Reading a binder interface on the Paracoccaceae host attachment protein, one substitution at a time

The target is a host attachment protein from Paracoccaceae, possibly just one domain of it. The binder is a 93-residue minibinder. Every structure and outcome below is computed, and nothing has been measured in a lab.

Target sequence: MRLPNKAGVIVADGEKYLVLRNHGEGFRIDLRVEETRSEPNPSHSAELGSDRPGRFPRPASSARETVEETDWKRLAKEVFATSLAEHVNRAVKGGDFKKLVIVADARTLGVLRSRFDDRARSAILHEIEGDYTRHTLPDITTMLNRAE

The site is mostly helical and strongly acidic: E68, E69, D71, E78 and E86 line it, with D51 and E39 on nearby loops. Among them lies a greasy strip of W72, L75, A76 and V79. T82, S83 and S114 add polar spots, while R37, R52 and R115 are the positive exceptions.

Starting binder: GPRIRMSPEEFAALVPAEEIEEALRNLRALREPARRDPALRAEYETARRQVRFLDYRRRRYRGGELTRFKRTVLRLAMEHIRASNPRFRAILQ

A model of the two together, with the target as the first chain:
Amino acid sequence: MRLPNKAGVIVADGEKYLVLRNHGEGFRIDLRVEETRSEPNPSHSAELGSDRPGRFPRPASSARETVEETDWKRLAKEVFATSLAEHVNRAVKGGDFKKLVIVADARTLGVLRSRFDDRARSAILHEIEGDYTRHTLPDITTMLNRAE
Amino acid sequence: GPRIRMSPEEFAALVPAEEIEEALRNLRALREPARRDPALRAEYETARRQVRFLDYRRRRYRGGELTRFKRTVLRLAMEHIRASNPRFRAILQ
């Protein structure tokens, strides 16, 4: 794709985002990191355990406990995506970005779309489905060049 | 990550029933307007999921420990509800 100079590229999933800035022009994309944000992730399921006290330690590997951990993870991802959308809304309103590309997995994109204000929506050139938060800047650049 | 001991009273301060109940009232009143406005519907559905999760958890919390991660998730969700409630009230006037 062609990308304006100073366009922002937001790369996100439900746990992490990168704020990138294009220092190139047109088809010569040159992405540089302006911000990285990660929510504190549970190291593993143990941190998501029951929020109910018991006379015994939390039951290991119970089906109910596994469902509760899944529900907490889903809320956390949704809340993180909601916070990212609000950050983008403020950044566009404050003049930090005139044009943006959003790159995120489908669930994260769905939440972001529900929370973007009109000003942010008008600034978004493209929304690209994919989790690229663990990819290198060259990989992200290659992906953007292949996207329409 | 670090665990934080939290009493039912401390949890109630973090997730105040009054604010959750207001959010639930607003969301009930917004159901029909949200059917007619796709932009409002998207915000309504996201807020509804978060508010219902918080309402469910606050009613069941009997004390114990929360990870720092869960406390942060609850705090951020409450921030979003607090930001949404005035907008929802304005729509319902």

In the starting model, helices 3 and 4 of the binder do most of the work. R49 and R57 on helix 3 pair with target acids, and F53 sits between them against D71, W72 and L75. On helix 4, F69, K70, V73, L74, L76 and H80 cover the loop around L48 and the greasy strip. Each round below changes the best design so far, which I call the parent.

1. Round 1 makes the substitutions R49D and R57M. In the parent, R49 forms a salt bridge with the target's E78, and R57 forms salt bridges with D51 and E68 while lying against W72. Predicted affinity is lower, so the parent stays. D49 now sits near E78 with the same charge, and M57 touches P53, F56 and W72. The binder also settles differently, and Q50 loses its hydrogen bond to T82. A likely reason is that attraction to the target's acids is lost at both positions, though the two effects can't be separated.

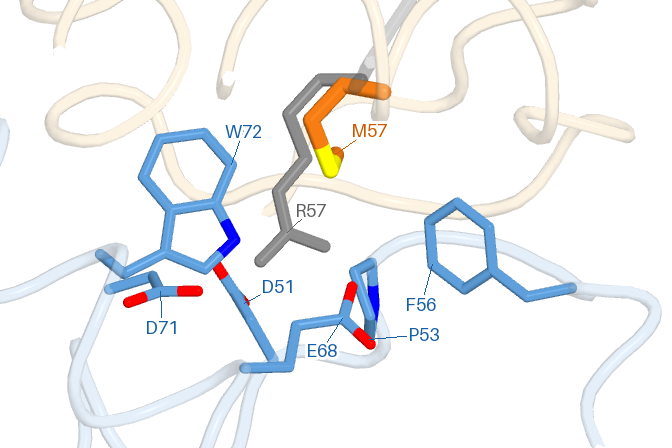
R57M with target residues D51, P53, F56, E68, D71 and W72; the old side chain is gray, the new one orange and the target blue. These views use one predicted model apiece and draw its polar contacts as dashes; the discussion ignores those that don't recur across predictions.

2. Round 2 tries R57N with Y61H. R57 has the salt bridges and W72 contact just described, while Y61, on a loop, only grazes the target's D51. Computed binding goes down by a large margin, and the parent is unchanged. N57 keeps contact with W72 alone, and H61 merely brushes E68. The pose moves too: T46 loses its hydrogen bond to S114, and F53 loses touch with D71. Asparagine carries no charge, so it can't replace arginine's salt bridges, which probably contributes.

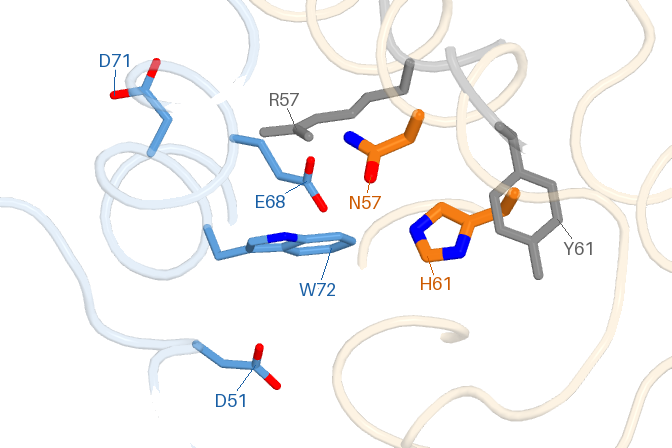
R57N and Y61H with target residues D51, E68, D71 and W72.

3. Round 3 puts polar side chains on helix 4 with F69Q and L76E. F69 touches the target's P40, N41, P42, L48 and A76, and L76 rests on V79. The predicted effect is positive, so both substitutions carry forward into a new parent. Q69 keeps only L48, while E76 stays against V79 but comes near E39, which has the same charge. V73 also loses W72. On paper that is a thinner interface, and the contacts don't explain the gain.

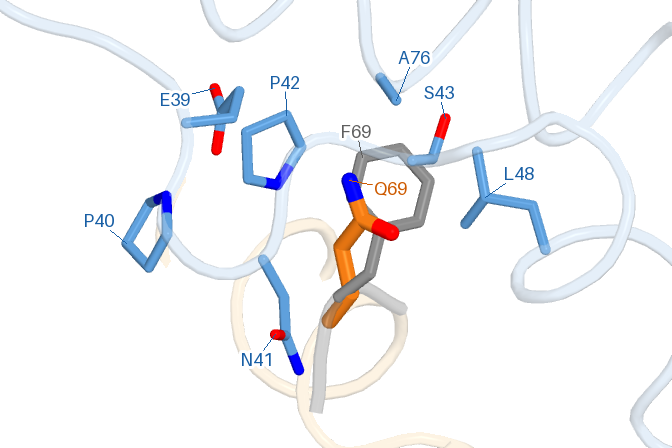
F69Q with target residues E39, P40, N41, P42, S43, L48 and A76.

4. Round 4 combines Q50M, K70R and H80Q. Q50 lies on the target's L75 and hydrogen-bonds to T82. K70 forms a salt bridge with E69, hydrogen-bonds to the backbone of L48 and covers W72. H80 hydrogen-bonds to S83 and to the backbone of V79. Computed binding goes down sharply, and the parent holds. The model gives no reliable placement for the variant, so new contacts can't be read. Methionine can't replace glutamine's hydrogen bond, but nothing here singles out that substitution.

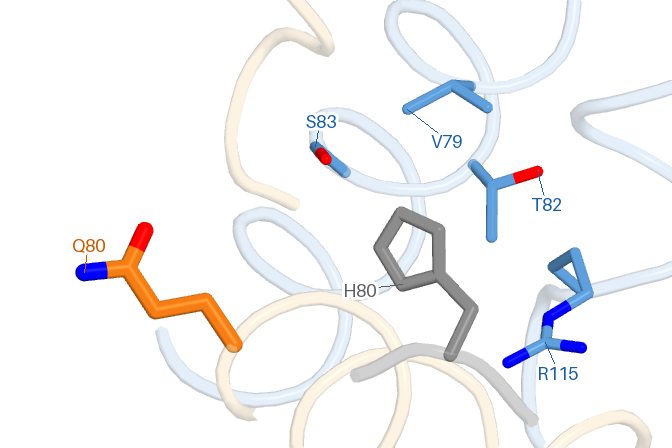
H80Q, the variant laid onto the earlier design's pose, with target residues V79, T82, S83 and R115.

5. Round 5 brings R49Y, T67Y and S84A. R49 has its salt bridge with the target's E78, T67 on strand 2 leans on D51, and S84 hydrogen-bonds to R115. Predicted affinity is much lower, and the parent remains. Again the variant has no trustworthy pose. Tyrosine is neutral and so can't pair with E78 as arginine does, and alanine can't hydrogen-bond through its side chain; either loss could matter.

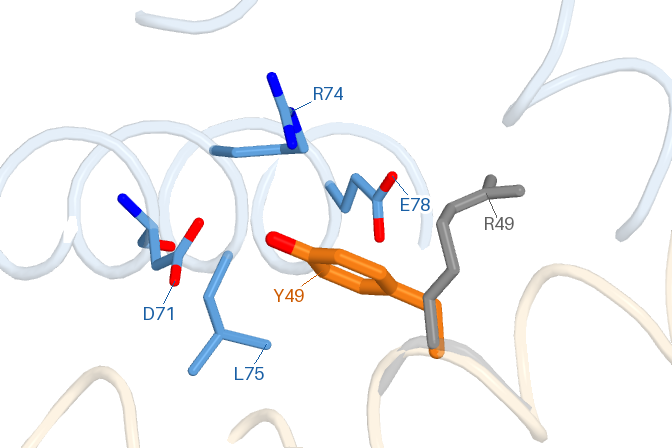
R49Y, the variant laid onto the earlier design's pose, with target residues D71, R74, L75 and E78.

6. Round 6 is F53V, R57L and R87K. F53 touches the target's D71, W72 and L75; R57 in this parent lies on W72; R87 sits near R115, positive beside positive. The predicted effect is strongly negative, and the parent survives. V53 keeps D71 and L75 but loses W72, L57 reaches F56 and W72, and K87 makes no lasting contact. Valine is smaller than phenylalanine and not aromatic, a plausible cost beside a tryptophan.

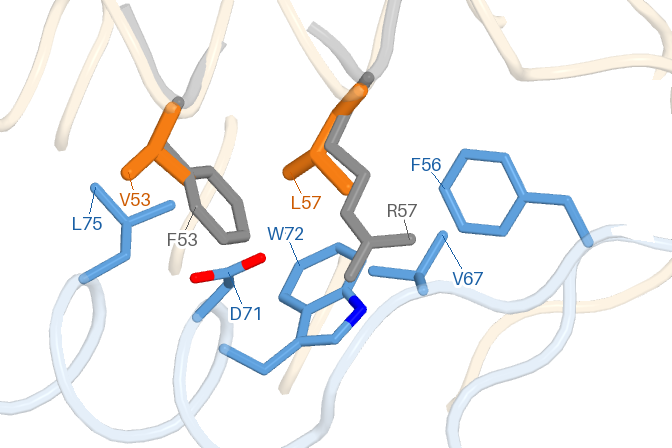
R57L and F53V, the old binder laid onto the new pose, with target residues F56, V67, D71, W72 and L75.

7. Round 7 changes F53Y, R57I and L66Y. F53 and R57 have the contacts listed in round 6, and L66 on strand 2 has none that last. Computed binding drops a long way, leaving the parent in place. No dependable pose comes out, so the new contacts are unknown. F53Y keeps the aromatic ring and R57I removes a positive charge, but the round can't say which substitution does the damage.

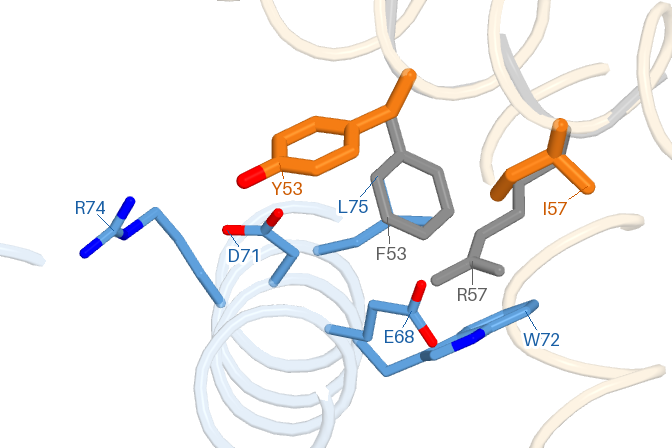
F53Y and R57I, the variant laid onto the earlier design's pose, with target residues E68, D71, W72, R74 and L75.

8. Round 8 pairs T67K with K70E. T67 leans on the target's D51, while K70 has its salt bridge with E69, its hydrogen bond to the backbone of L48 and its contact with W72. Predicted affinity falls heavily, and the parent is kept. The variant's placement is too uncertain to read. The likeliest problem is the negative charge that K70E brings to an acidic patch, although T67K changes alongside it.

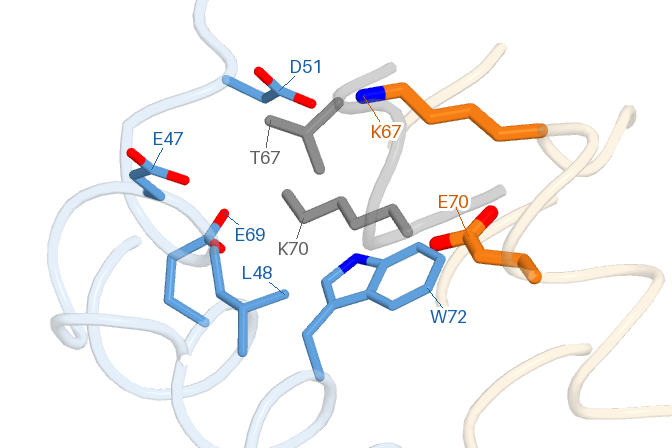
K70E and T67K, the variant laid onto the earlier design's pose, with target residues E47, L48, D51, E69 and W72.

9. Round 9 tests T67R, A77E and R87S. T67 still leans on D51, A77 only skims the target's V79, and R87 sits near the like-charged R115. The outcome is a large predicted loss, with no change of parent. The model doesn't commit to a pose. T67R offers a positive charge near D51 and R87S removes one near R115, so simple charge matching doesn't account for the result. A77E, which puts a charge beside a greasy valine, is one suspect.

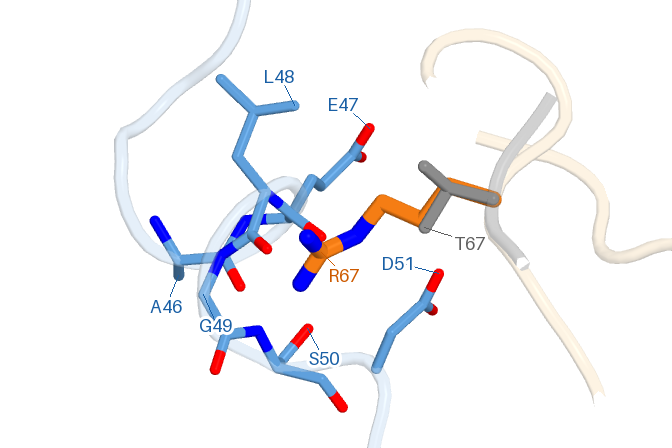
T67R, the variant laid onto the earlier design's pose, with target residues A46, E47, L48, G49, S50 and D51.

10. Round 10 introduces P16T, Y56R and H80Q. Neither P16 nor Y56 has a lasting target contact, while H80 has the V79, T82 and S83 contacts from round 4. Computed binding goes up, and all three substitutions join the parent. R56 forms a salt bridge with the target's D71, T16 touches nothing, and Q80 keeps V79 and T82 but gives up S83. Q50 now hydrogen-bonds to E78, while T46 and S84 lose their hydrogen bonds to S114 and R115. The new charge pair at D71 is a reasonable explanation, though not an isolated one. H80Q was also in round 4's losing group, so it isn't harmful in every setting.

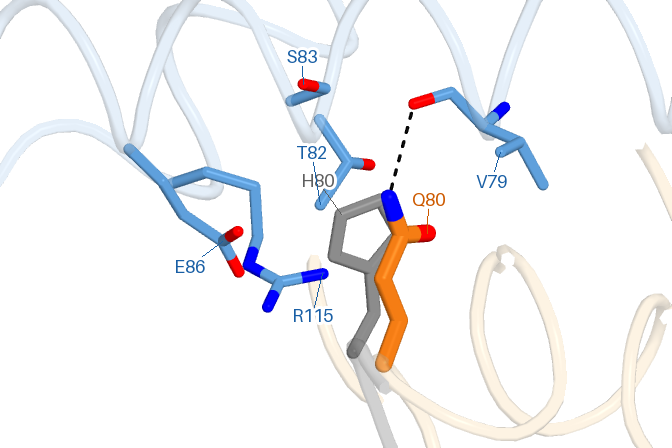
H80Q with target residues V79, T82, S83, E86 and R115.

11. Round 11 has A42H, F53V and K70V. A42 just reaches the target's S114, F53 covers D71, W72 and L75, and K70 now forms salt bridges with both D51 and E69. The predicted effect is negative and large, and the parent stands. No pose can be trusted for the variant. Valine at 70 can't form either salt bridge, and valine at 53 lacks the aromatic ring, so both may contribute.

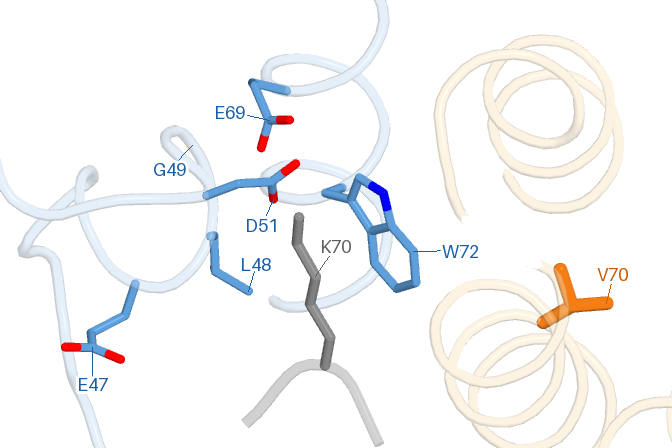
K70V, the variant laid onto the earlier design's pose, with target residues E47, L48, G49, D51, E69 and W72.

12. Round 12 moves the middle of helix 3 with Q50L, F53L and R57Y. Q50 hydrogen-bonds to the target's E78 and lies on L75, F53 has its usual three contacts, and R57 forms a salt bridge with E68. Predicted affinity is far lower, so none of these is kept. L50 touches E78, L53 trades D71 and W72 for R74 and E78, and Y57 hydrogen-bonds to E68. The binder shifts, and the backbone hydrogen bond from G1 to the target's E47 disappears. Losing the aromatic ring against W72 is a likely part of the cost.

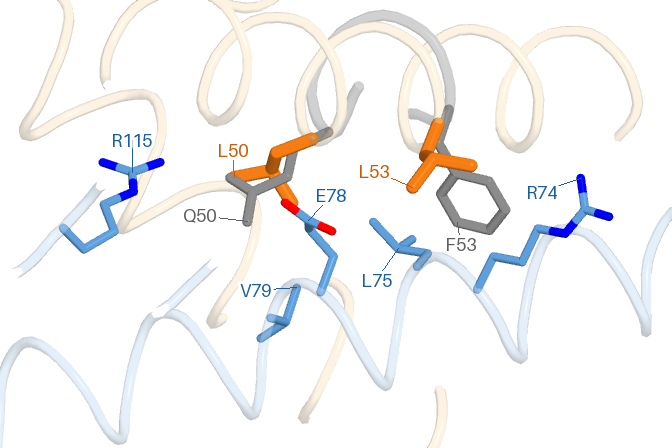
F53L and Q50L, the old binder laid onto the new pose, with target residues R74, L75, E78, V79 and R115.

13. Round 13 adds charge with A47E, K70R and A83R. A47 and A83 have no lasting contact with the target, and K70 has salt bridges with D51 and E69. Computed binding rises, and the three substitutions enter the parent. The binder's E47 pairs with the target's R115, R83 with E86, and R70 with E68 while still covering W72. A42 and T46 regain S114, and Q50 hydrogen-bonds to R115 instead of E78. Two new opposite-charge pairs fit the gain, but the three substitutions share the credit.

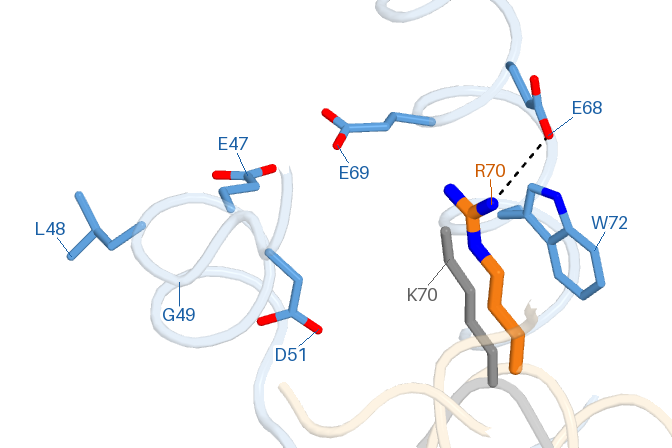
K70R with target residues E47, L48, G49, D51, E68, E69 and W72.

14. Round 14 offers E47D, L74K and Q80F. The binder's E47 has its salt bridge with the target's R115, L74 rests on W72, and Q80 hydrogen-bonds to the backbone of V79. Computed binding falls steeply, and the parent doesn't change. The pose is too unsure for contacts to be read. Aspartate keeps the charge on a shorter side chain, while phenylalanine can't make glutamine's hydrogen bond; the latter is one possible reason.

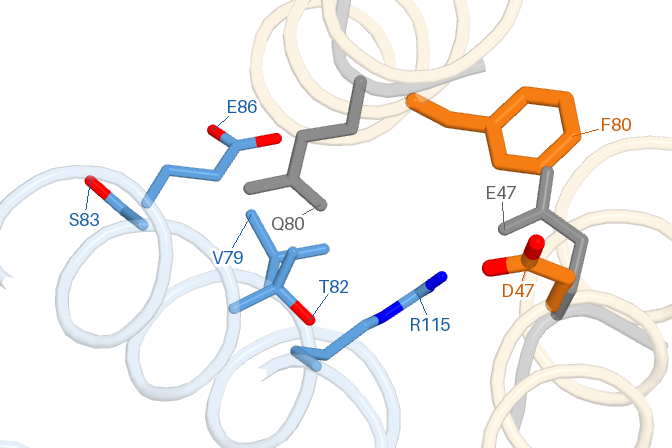
Q80F and E47D, the variant laid onto the earlier design's pose, with target residues V79, T82, S83, E86 and R115.

15. Round 15 swaps in P2Y, R70W and S84Q. R70 forms a salt bridge with the target's E68 and covers W72, whereas P2 and S84 make no lasting contact. The predicted effect is negative by a wide margin, so the parent is retained. W70 gains L48 and keeps W72, but Y2 and Q84 still touch nothing. The binder shifts, and A42 and T46 lose S114 again. Aromatic contact at 70 apparently doesn't make up for the missing positive charge.

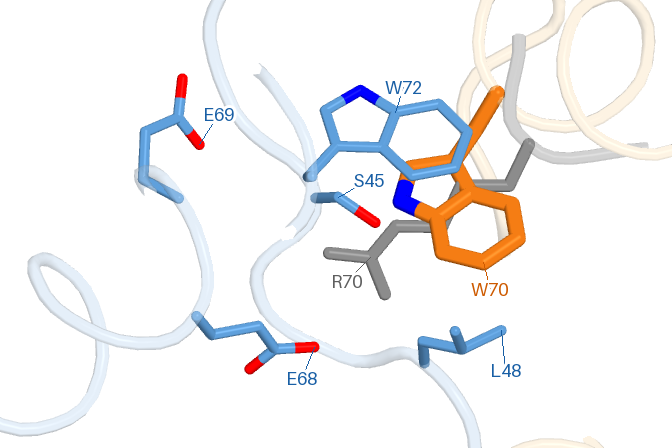
R70W with target residues S45, L48, E68, E69 and W72.

16. Round 16 is T67H and L74E. T67 no longer has a lasting target contact in this parent, and L74 lies against the target's W72. Predicted affinity is much lower, and the parent carries on. The variant's pose isn't reliable. A negative charge in place of a greasy side chain, on an already acidic site, is the probable trouble, though T67H is untested on its own.

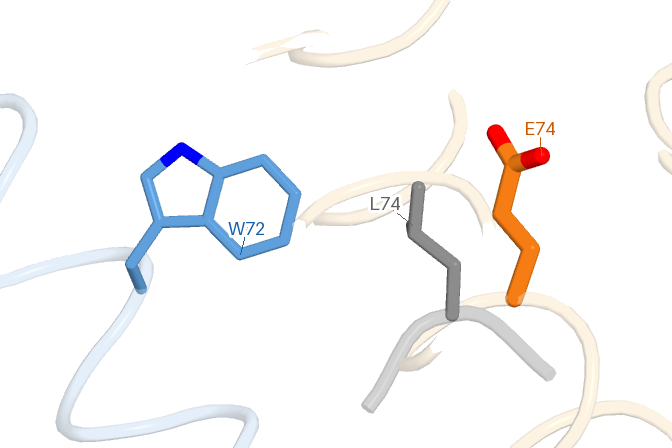
L74E, the variant laid onto the earlier design's pose, with target residue W72.

17. Round 17 consists of R57L, R70Q and Q80W. R57 now only skims the target's E68 and W72, R70 has its salt bridge with E68, and Q80 holds V79 and T82. Computed binding goes down greatly, and the parent is unchanged. L57 touches F56 and W72, Q70 hydrogen-bonds to the backbone of L48, and W80 reaches T82 and R115. The pose shifts, and contacts with S114 are lost. Removing two positive charges from an acidic site is the simplest explanation.

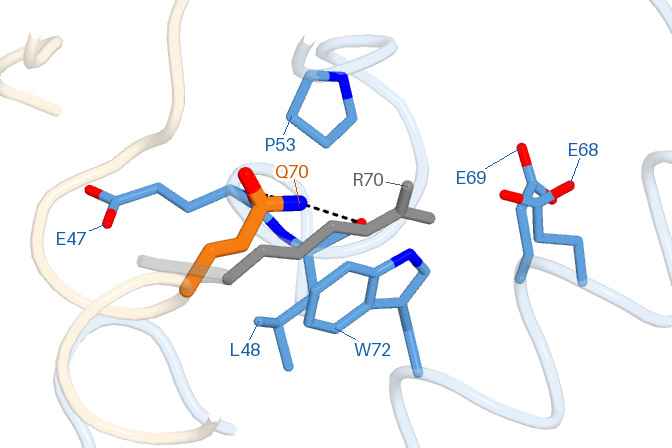
R70Q with target residues E47, L48, P53, E68, E69 and W72.

The best design overall is the parent set in round 13. It carries F69Q, L76E, P16T, Y56R, H80Q, A47E, K70R and A83R, and its predicted affinity is far higher than the starting binder's.

Final sequence: GPRIRMSPEEFAALVTAEEIEEALRNLRALREPARRDPALRAEYETERRQVRFLDRRRRRYRGGELTRQRRTVLREAMEQIRRSNPRFRAILQ

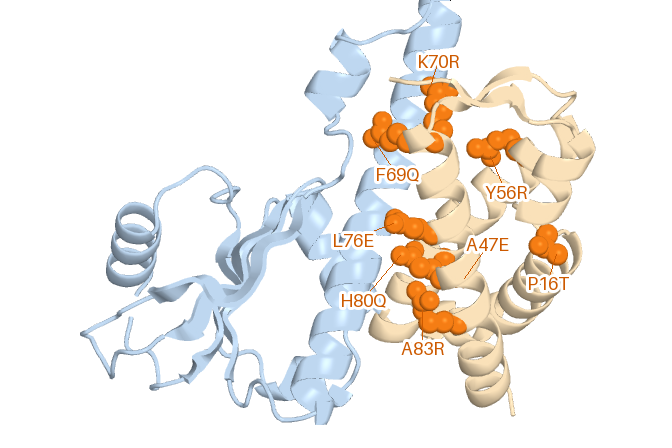
The whole final complex, target pale blue and binder pale orange, with the side chains that differ from the start as orange spheres.

So what does this target want from a binder? The predictions favor positive charge facing its acids. In the final model R49 pairs with E78, R70 with E68, and R83 with E86. Neutral or acidic replacements at 49 and 70 appear only in losing rounds. Lysine also works at 70, and the switch to arginine appears in both a losing and a winning group. R57 is less clear: every replacement tried there loses, always in company, yet its own contacts fade as the design improves.

The charge should follow the local partner. Near the target's R115, the predictions favor glutamate at 47. E76 ends up paired with R37 despite having E39 close by, so an acid can fit there too.

The greasy strip favors phenylalanine at 53, against D71, W72 and L75. Valine, leucine and tyrosine all sit in losing groups. Leucine at 74 suits W72, and the charged replacements tried there lose. V73 fills in against L75 and A76. Position 80 favors glutamine, which hydrogen-bonds to the backbone of V79; the bulky aromatics tried there do badly.

What to avoid, then, is acid facing E78 or the E68 and E69 pair, and trading F53 for something smaller. T67 is best left alone, since all four replacements fall in losing rounds, though the contacts don't say why. Most of these substitutions were tested in groups, so treat each lesson as a strong hint from computation, not as proof.